# Side-chain choices for a nanobody against ferredoxin:thioredoxin reductase

This site on ferredoxin:thioredoxin reductase poses a mixed chemical problem. A helical face sets aliphatic side chains among arginines, while the neighbouring loops present cysteines, a phenylalanine and exposed backbone. A binder has to cover the nonpolar patches without burying polar groups unpartnered.

Target sequence: MDAQELYEQLKKIQEARGYRFNADMSLTMPLMRSLLANRERYGYMACPCRLASGTFDSDRDIICPCEYRDADLDEFGSCFCGLYVTDEWNKNPELRTTVPERRPPEKLLAALGKK

Starting nanobody sequence: QVQLVESGGGVVQPGRSLRLSCAASGFTDVPIMMGWYRQAPGKQRELVARILGASITTNYADSVKGRFTISRDNSKNTMYLQMNSLKPEDTAVYYCAAMGADGLAGEFDYWGQGTQVTVSS

In silico complex, binder last:
Amino acid sequence: MDAQELYEQLKKIQEARGYRFNADMSLTMPLMRSLLANRERYGYMACPCRLASGTFDSDRDIICPCEYRDADLDEFGSCFCGLYVTDEWNKNPELRTTVPERRPPEKLLAALGKK
Amino acid sequence: QVQLVESGGGVVQPGRSLRLSCAASGFTDVPIMMGWYRQAPGKQRELVARILGASITTNYADSVKGRFTISRDNSKNTMYLQMNSLKPEDTAVYYCAAMGADGLAGEFDYWGQGTQVTVSS
């Protein structure tokens, strides 16, 4: 499966549920490639922008789509990585802001310790 | 072949500004994230600032918040670090770093050679 095929599959499922992807494909496609690389490496699609521990139980919360996506979309219009965004975020560059890390500190430290 | 090349380092007096540039070439995809690290003599390399590619999320070390600004120009494949109100403790070699789409999640896998910044009266 390549990045375009993954994108088409996710788009069918996620847009039917009301989610939208970052409209800039030069940004979205590298994220798709990173998700595929993570699936090959870990057996699941860990978030590209967060340090993965490499175990399913420890990384469950950051398997894309991550458990923080909805809260970040509601508050900031974008998930942490910028893969999922609101329509307003896509249309209005002025609305785009930093998305703070919502993952609890203890999970961040556990990923560092795995190394 | 991926390359990251820093420029803009130099010697400046305290309170002055410098702008670092990092030219990226050879990437098949826009990097997932890019960042600036620094290493002072006898110290460990530390993250200064990070910027994500798809969201405009930026993160800064506490020691530089409000003084330094990271930015990207994807059309030029270039990242910048605007360093204002420089202090002697900012003296270090500054390194550009990037995570490619084929890299380990959340880790920088490409590094530049570094550029020296020296702040002294």

The structures and changes in binding described here are all computed, not measured. Numbering runs sequentially along each chain and follows no antibody scheme.

In the starting model, CDR1 lies against the target helix around P30, CDR2 reaches the target loops around F80 and T98, and CDR3 sits by target R41 and P48. Each mutant is built on the best design so far, the baseline, and compared with it.

## G106R

The prediction places G106R far below the baseline. This CDR3 glycine makes a backbone hydrogen bond with target P48, and with arginine there is no reliable model of the complex. Such a close approach probably leaves little room for a side chain.

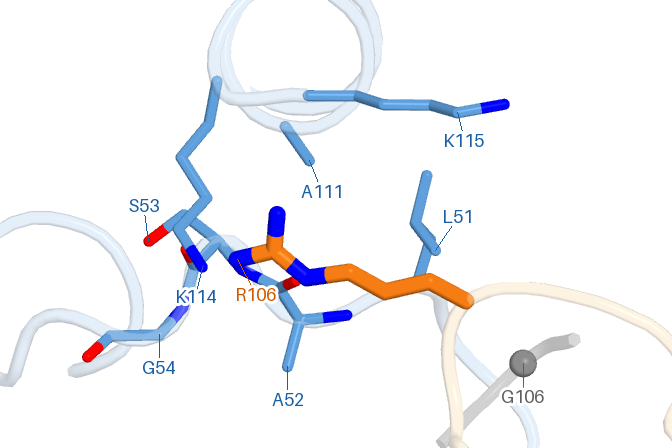
G106R overlaid on the baseline pose near target L51, A52 and K115, with the old residue gray, the new one orange and the target blue. Only one of the repeated predictions is pictured each time, with dashes for its possible hydrogen bonds; the text goes by what most predictions agree on, which may be fewer bonds.

## T58P

The predicted affinity of T58P comes out far behind. The CDR2 threonine hydrogen-bonds to target T98, whereas the mutant cannot be placed with confidence. Proline has neither a hydroxyl nor a backbone NH, and may also distort the strand.

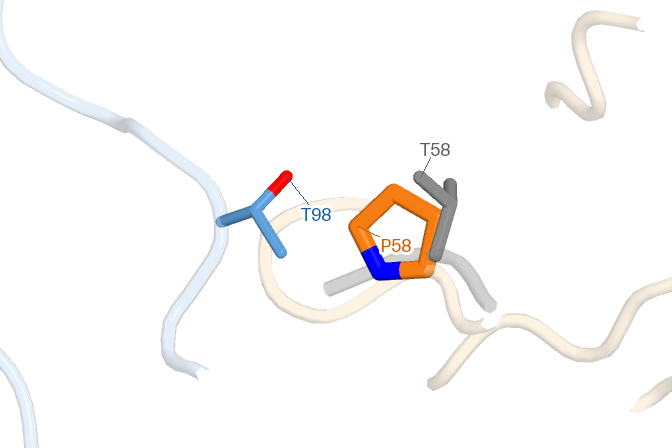
T58P beside target T98.

## D29L and G103F

With D29L and G103F in place, the nanobody is expected to bind far worse. The CDR1 aspartate rests on target P30 and forms a salt bridge with target R33, while the CDR3 glycine's backbone bonds to target R41. No convincing pose remains, and either mutation could be responsible.

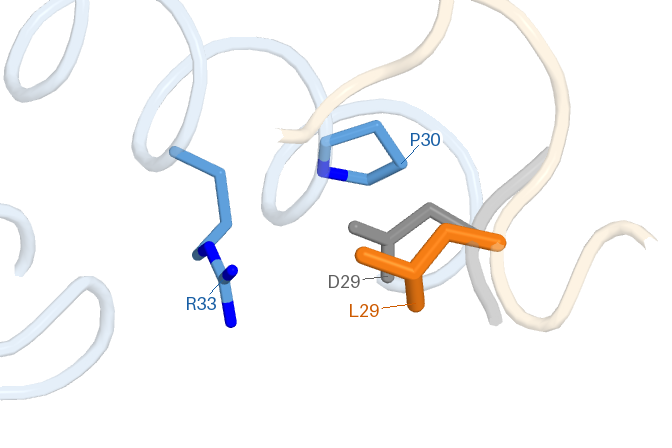
D29L with target P30 and R33.

## V30I and A54Q

Modelling puts V30I with A54Q far below the baseline. The valine touches target L27; the alanine tucks against target L31 and G82, its backbone bonded to target N22. Both replacements are larger, so crowding is plausible, but the mutant's placement is too uncertain to tell.

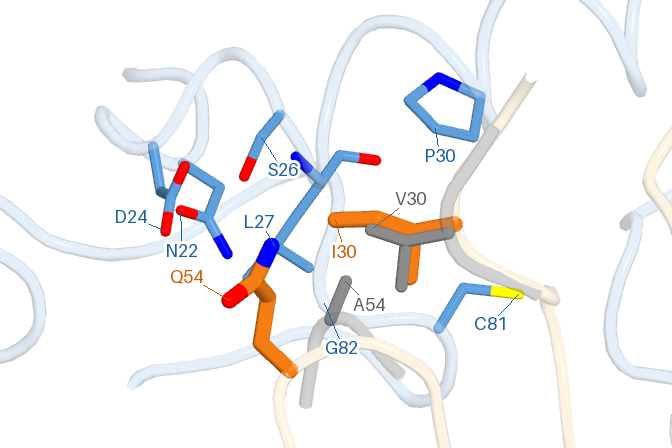
V30I and A54Q overlaid on the baseline pose near target N22, L27 and G82.

## L52I and S55T

In computed affinity, L52I with S55T falls far behind. In CDR2, the leucine covers target C49 and F80, and the serine bonds to the backbone of target F80 and C81. Both mutations add branching next to the main chain, but their effects cannot be separated, and no dependable pose emerges.

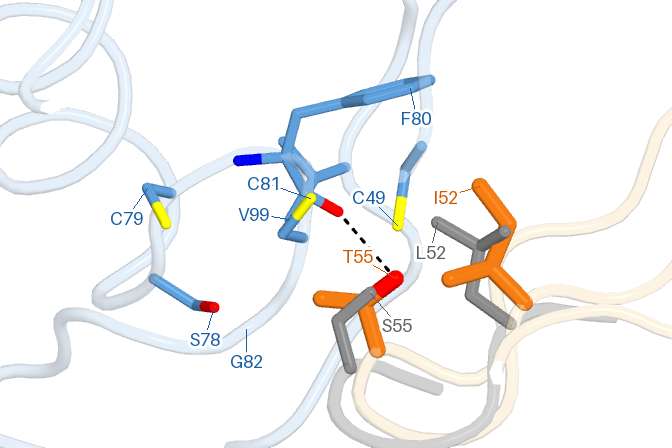
L52I and S55T by target C49, F80 and C81.

## A105S

With A105S, the nanobody is predicted to bind better. The CDR3 alanine only grazes the target, whereas serine hydrogen-bonds to target N38 and the backbone of target C47, and rests against target P48. A small hydroxyl seems to reach polar groups that a methyl cannot use. A105S joins the baseline.

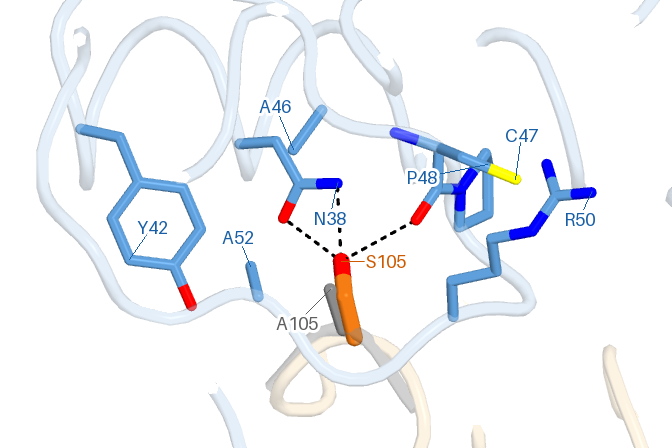
A105S among target N38, C47 and P48.

## A101L

The calculation ranks A101L far below the new baseline. This CDR3 alanine sits against target P30, and the leucine mutant has no trustworthy pose. The space beside that ring may take little more than a methyl.

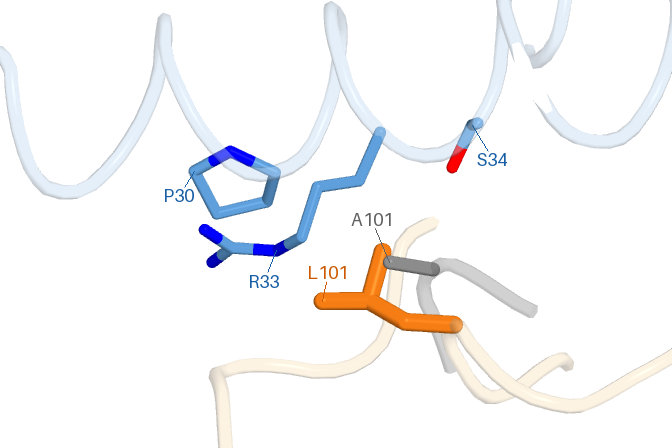
A101L near target P30, R33 and S34.

## S55T and G106T

Predicted affinity for S55T with G106T trails by a wide margin. The serine bonds to the backbone of target F80 and the glycine to that of target P48; the mutant cannot be positioned reliably. Added bulk could disturb either close approach.

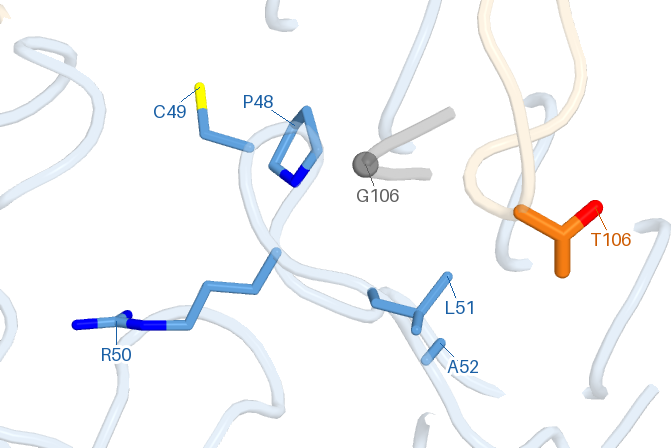
G106T overlaid on the baseline pose beside target P48 to A52.

## G103Q

With G103Q, binding is expected to be far weaker. The glycine's backbone bond to target R41 disappears, and glutamine finds no lasting contact. Binder D102 also loses its bond to target R41, binder S105 its bond to target N38, and binder T58 its backbone bond to target T98. Glycine may permit a loop conformation that side chains resist.

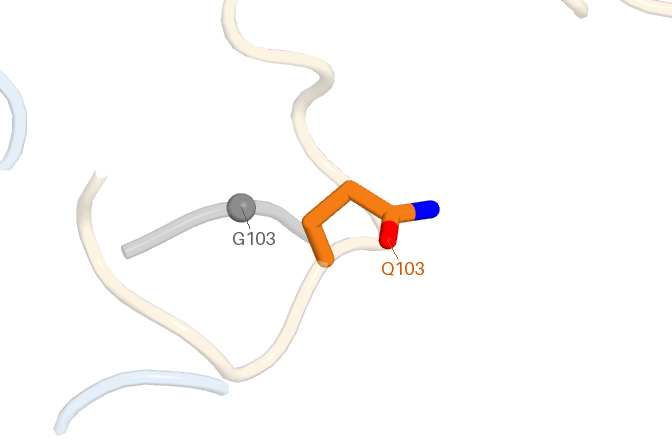
G103Q, with no target residue near enough to draw.

## L104P

The prediction places L104P above the baseline. Proline lies against target R41 just as leucine does, and the contacts change next door. Binder S105 gives up its bond to target N38, but now touches target Y42, bonds to it through the serine backbone, and bonds to the backbone of target R50. Proline plausibly holds CDR3 in a more suitable turn, and it is carried forward with A105S.

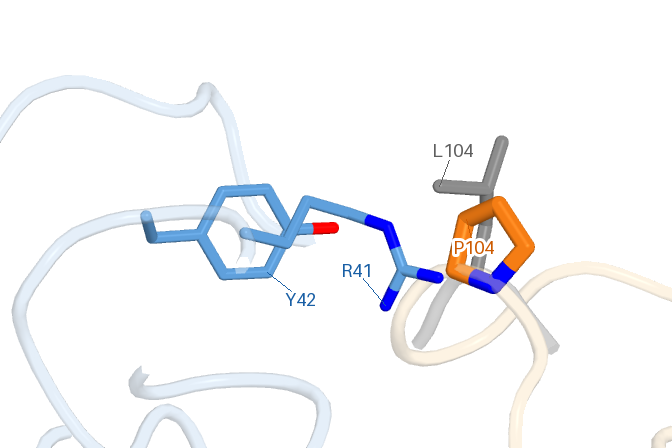
L104P against target R41 and Y42.

## L52Q and S105V

The modelled affinity of L52Q with S105V comes out far behind. Glutamine puts a polar amide where leucine covers target C49 and F80, and valine removes the hydroxyl that bonds to the backbone of target C47 and R50. Either could account for the lack of a credible complex.

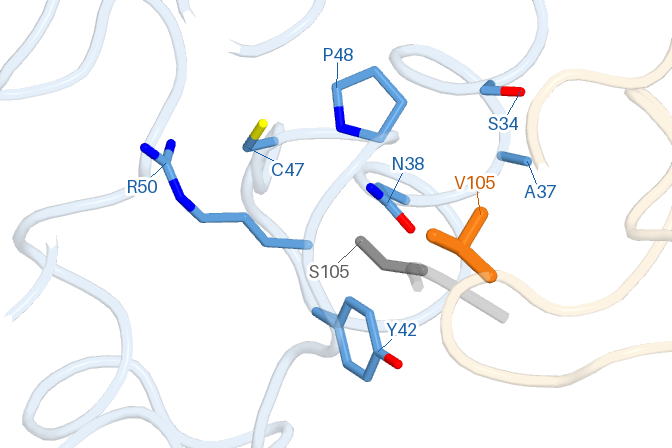
S105V near target N38, Y42, C47 and R50.

## A101W and S105D

Carrying A101W and S105D, the nanobody is predicted to bind far worse, and its pose is unresolved. Tryptophan replaces the methyl on target P30 with a large ring system. Aspartate cannot donate hydrogen bonds as serine does, which may matter beside the backbone of target C47 and R50.

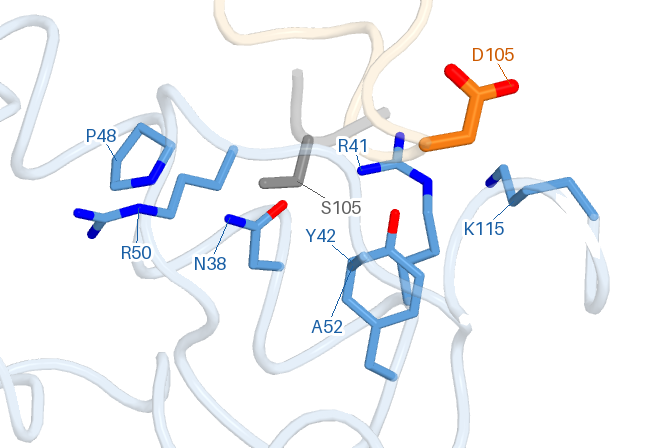
S105D overlaid on the baseline pose near target N38, Y42 and R50.

## G53P

Modelling sets G53P below the baseline. The CDR2 glycine hardly reaches target L27, while proline meets target L31 and C49, and binder I56 gains a backbone bond to target T98. However, binder I32 leaves target P48, binder A54 leaves target G82, and binder S55 loses its bond to target F80. The ring seems to gain its packing by displacing the loop.

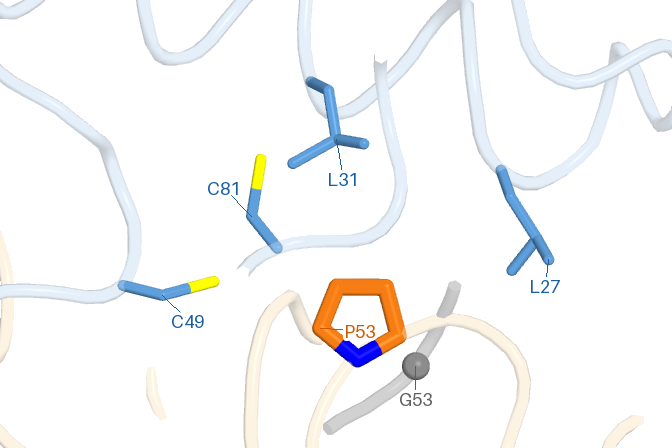
G53P among target L27, L31, C49 and C81.

## D29P

In predicted affinity, D29P comes out behind. Proline keeps contact with target P30 and adds target S26, but gives up the salt bridge to target R33. Binder I32 lifts off target S34 and P48, and binder S105 shifts its packing from target Y42 to P48. Both the lost charge and a reshaped CDR1 may contribute.

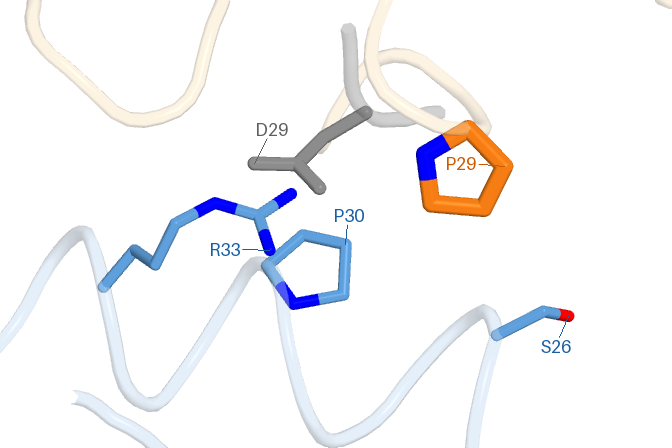
D29P with target S26, P30 and R33.

## S105Q

With S105Q, the nanobody is expected to bind far worse. Glutamine bonds to target S34 and touches target N38 and P48, replacing serine's bonds to target Y42, C47 and R50. Binder G106 also loses its backbone bonds with target P48 and R50. The longer side chain probably props CDR3 away from that loop.

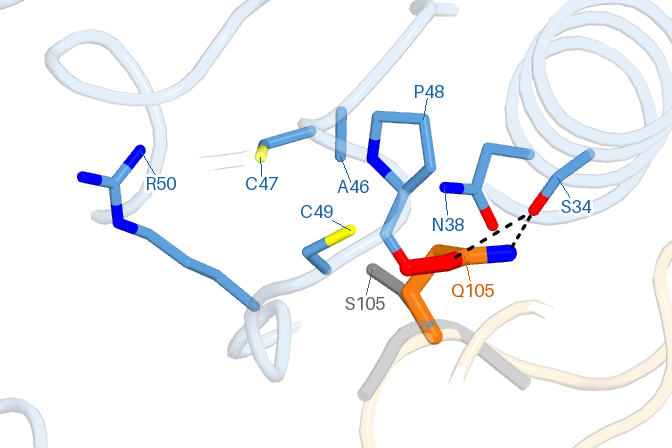
S105Q by target S34, N38 and P48.

## D29F and L52V

The calculation puts D29F with L52V far below the baseline. Phenylalanine still leans on target R33, but without the salt bridge or the contact with target P30. Valine keeps target C49 and no longer reaches target F80. Binder M33 gains contact with target C49, while binder T57 comes off target T98. Both mutations shed contacts, so neither can be singled out.

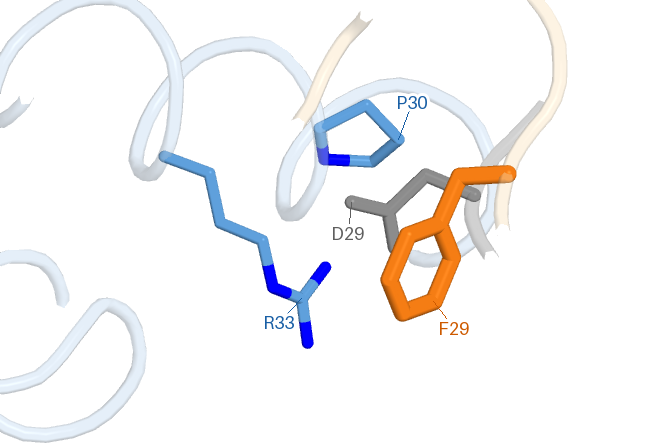
D29F beside target P30 and R33.

## T57V and G103L

The computed affinity of T57V with G103L lags far behind, with no reliable pose. Threonine rests on target T98 and bonds to the backbone of target V99; valine keeps its shape but lacks the hydroxyl. Since G103Q fares so poorly alone, losing the glycine at target R41 could be enough here.

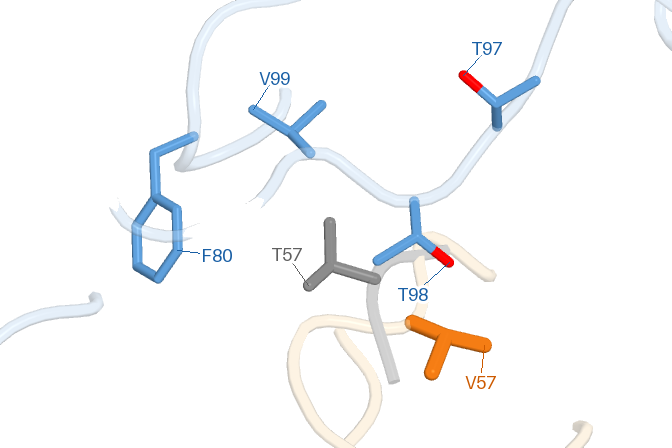
T57V near target F80, T97, T98 and V99.

## A54L

With A54L, predicted binding is far weaker. In the current baseline, alanine touches target L27 and G82, and leucine keeps both while adding target L31. The contacts do not explain the drop, though strain from fitting a larger side chain is possible.

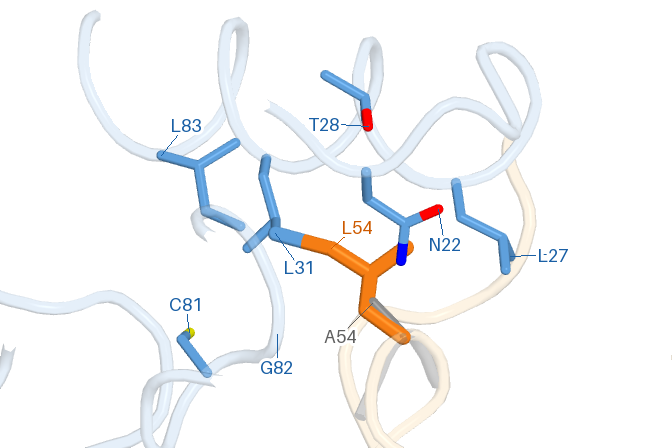
A54L among target N22, L27, L31 and G82.

## L52I and G53I

The prediction places L52I with G53I above the baseline, and both are kept. Binder I52 retains target C49 and F80 and adds target C81, while binder I53, like the glycine, only brushes target L27. Binder V30 regains contact with target L27, and binder M99 replaces binder I32 against target P48.

Fuller nonpolar packing may explain the gain, but neither mutation is tested alone. The result does point suspicion at S55T in the earlier pairing with L52I.

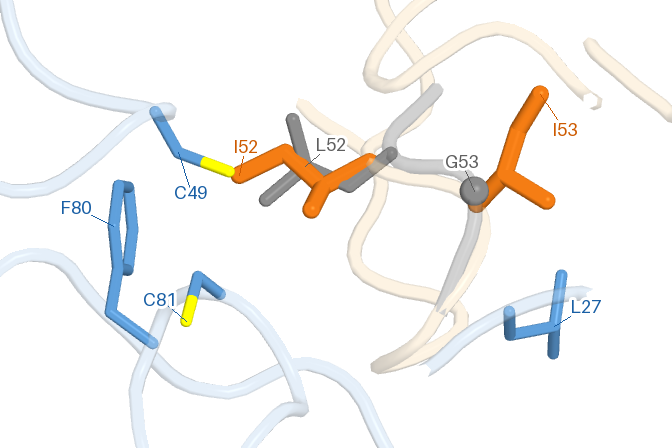
L52I and G53I with target L27, C49, F80 and C81.

## L52I, G53I, L104P and A105S together

The best design of the series carries these four mutations and is predicted to bind far better than the start.

Final nanobody sequence: QVQLVESGGGVVQPGRSLRLSCAASGFTDVPIMMGWYRQAPGKQRELVARIIIASITTNYADSVKGRFTISRDNSKNTMYLQMNSLKPEDTAVYYCAAMGADGPSGEFDYWGQGTQVTVSS

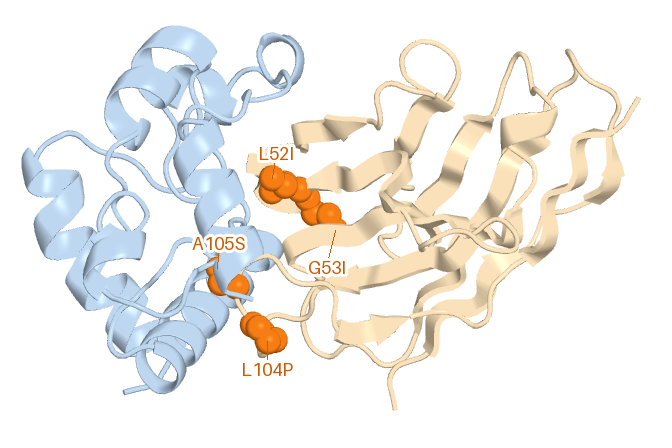
The whole final complex, with the target pale blue, the binder pale orange and the side chains changed by L52I, G53I, L104P and A105S as orange spheres.

## What this target wants from a binder

In CDR3, the predictions favor a compact turn that brings backbone close to the target. That means glycine at 103 and proline at 104 by target R41, serine at 105 by target Y42 and R50, and glycine at 106 against target P48. Larger residues at binder positions 103, 105 and 106 fare badly in every mutant tried.

In CDR2, they favor an aliphatic residue at 52 long enough to span target C49 and F80, with isoleucines at 52 and 53 the best pairing seen. Binder S55, T57 and T58 supply hydrogen bonds to the target loops, although the evidence for the first two comes only from double mutants. In CDR1, aspartate at 29 is preferred opposite target R33, with binder V30 and I32 covering the helix.

The models argue against enlarging the binder's alanines at 54 and 101, and against proline at 29, 53 or 58. On this surface, an added contact is no guarantee of better predicted binding, especially when it costs a hydrogen bond to the target backbone.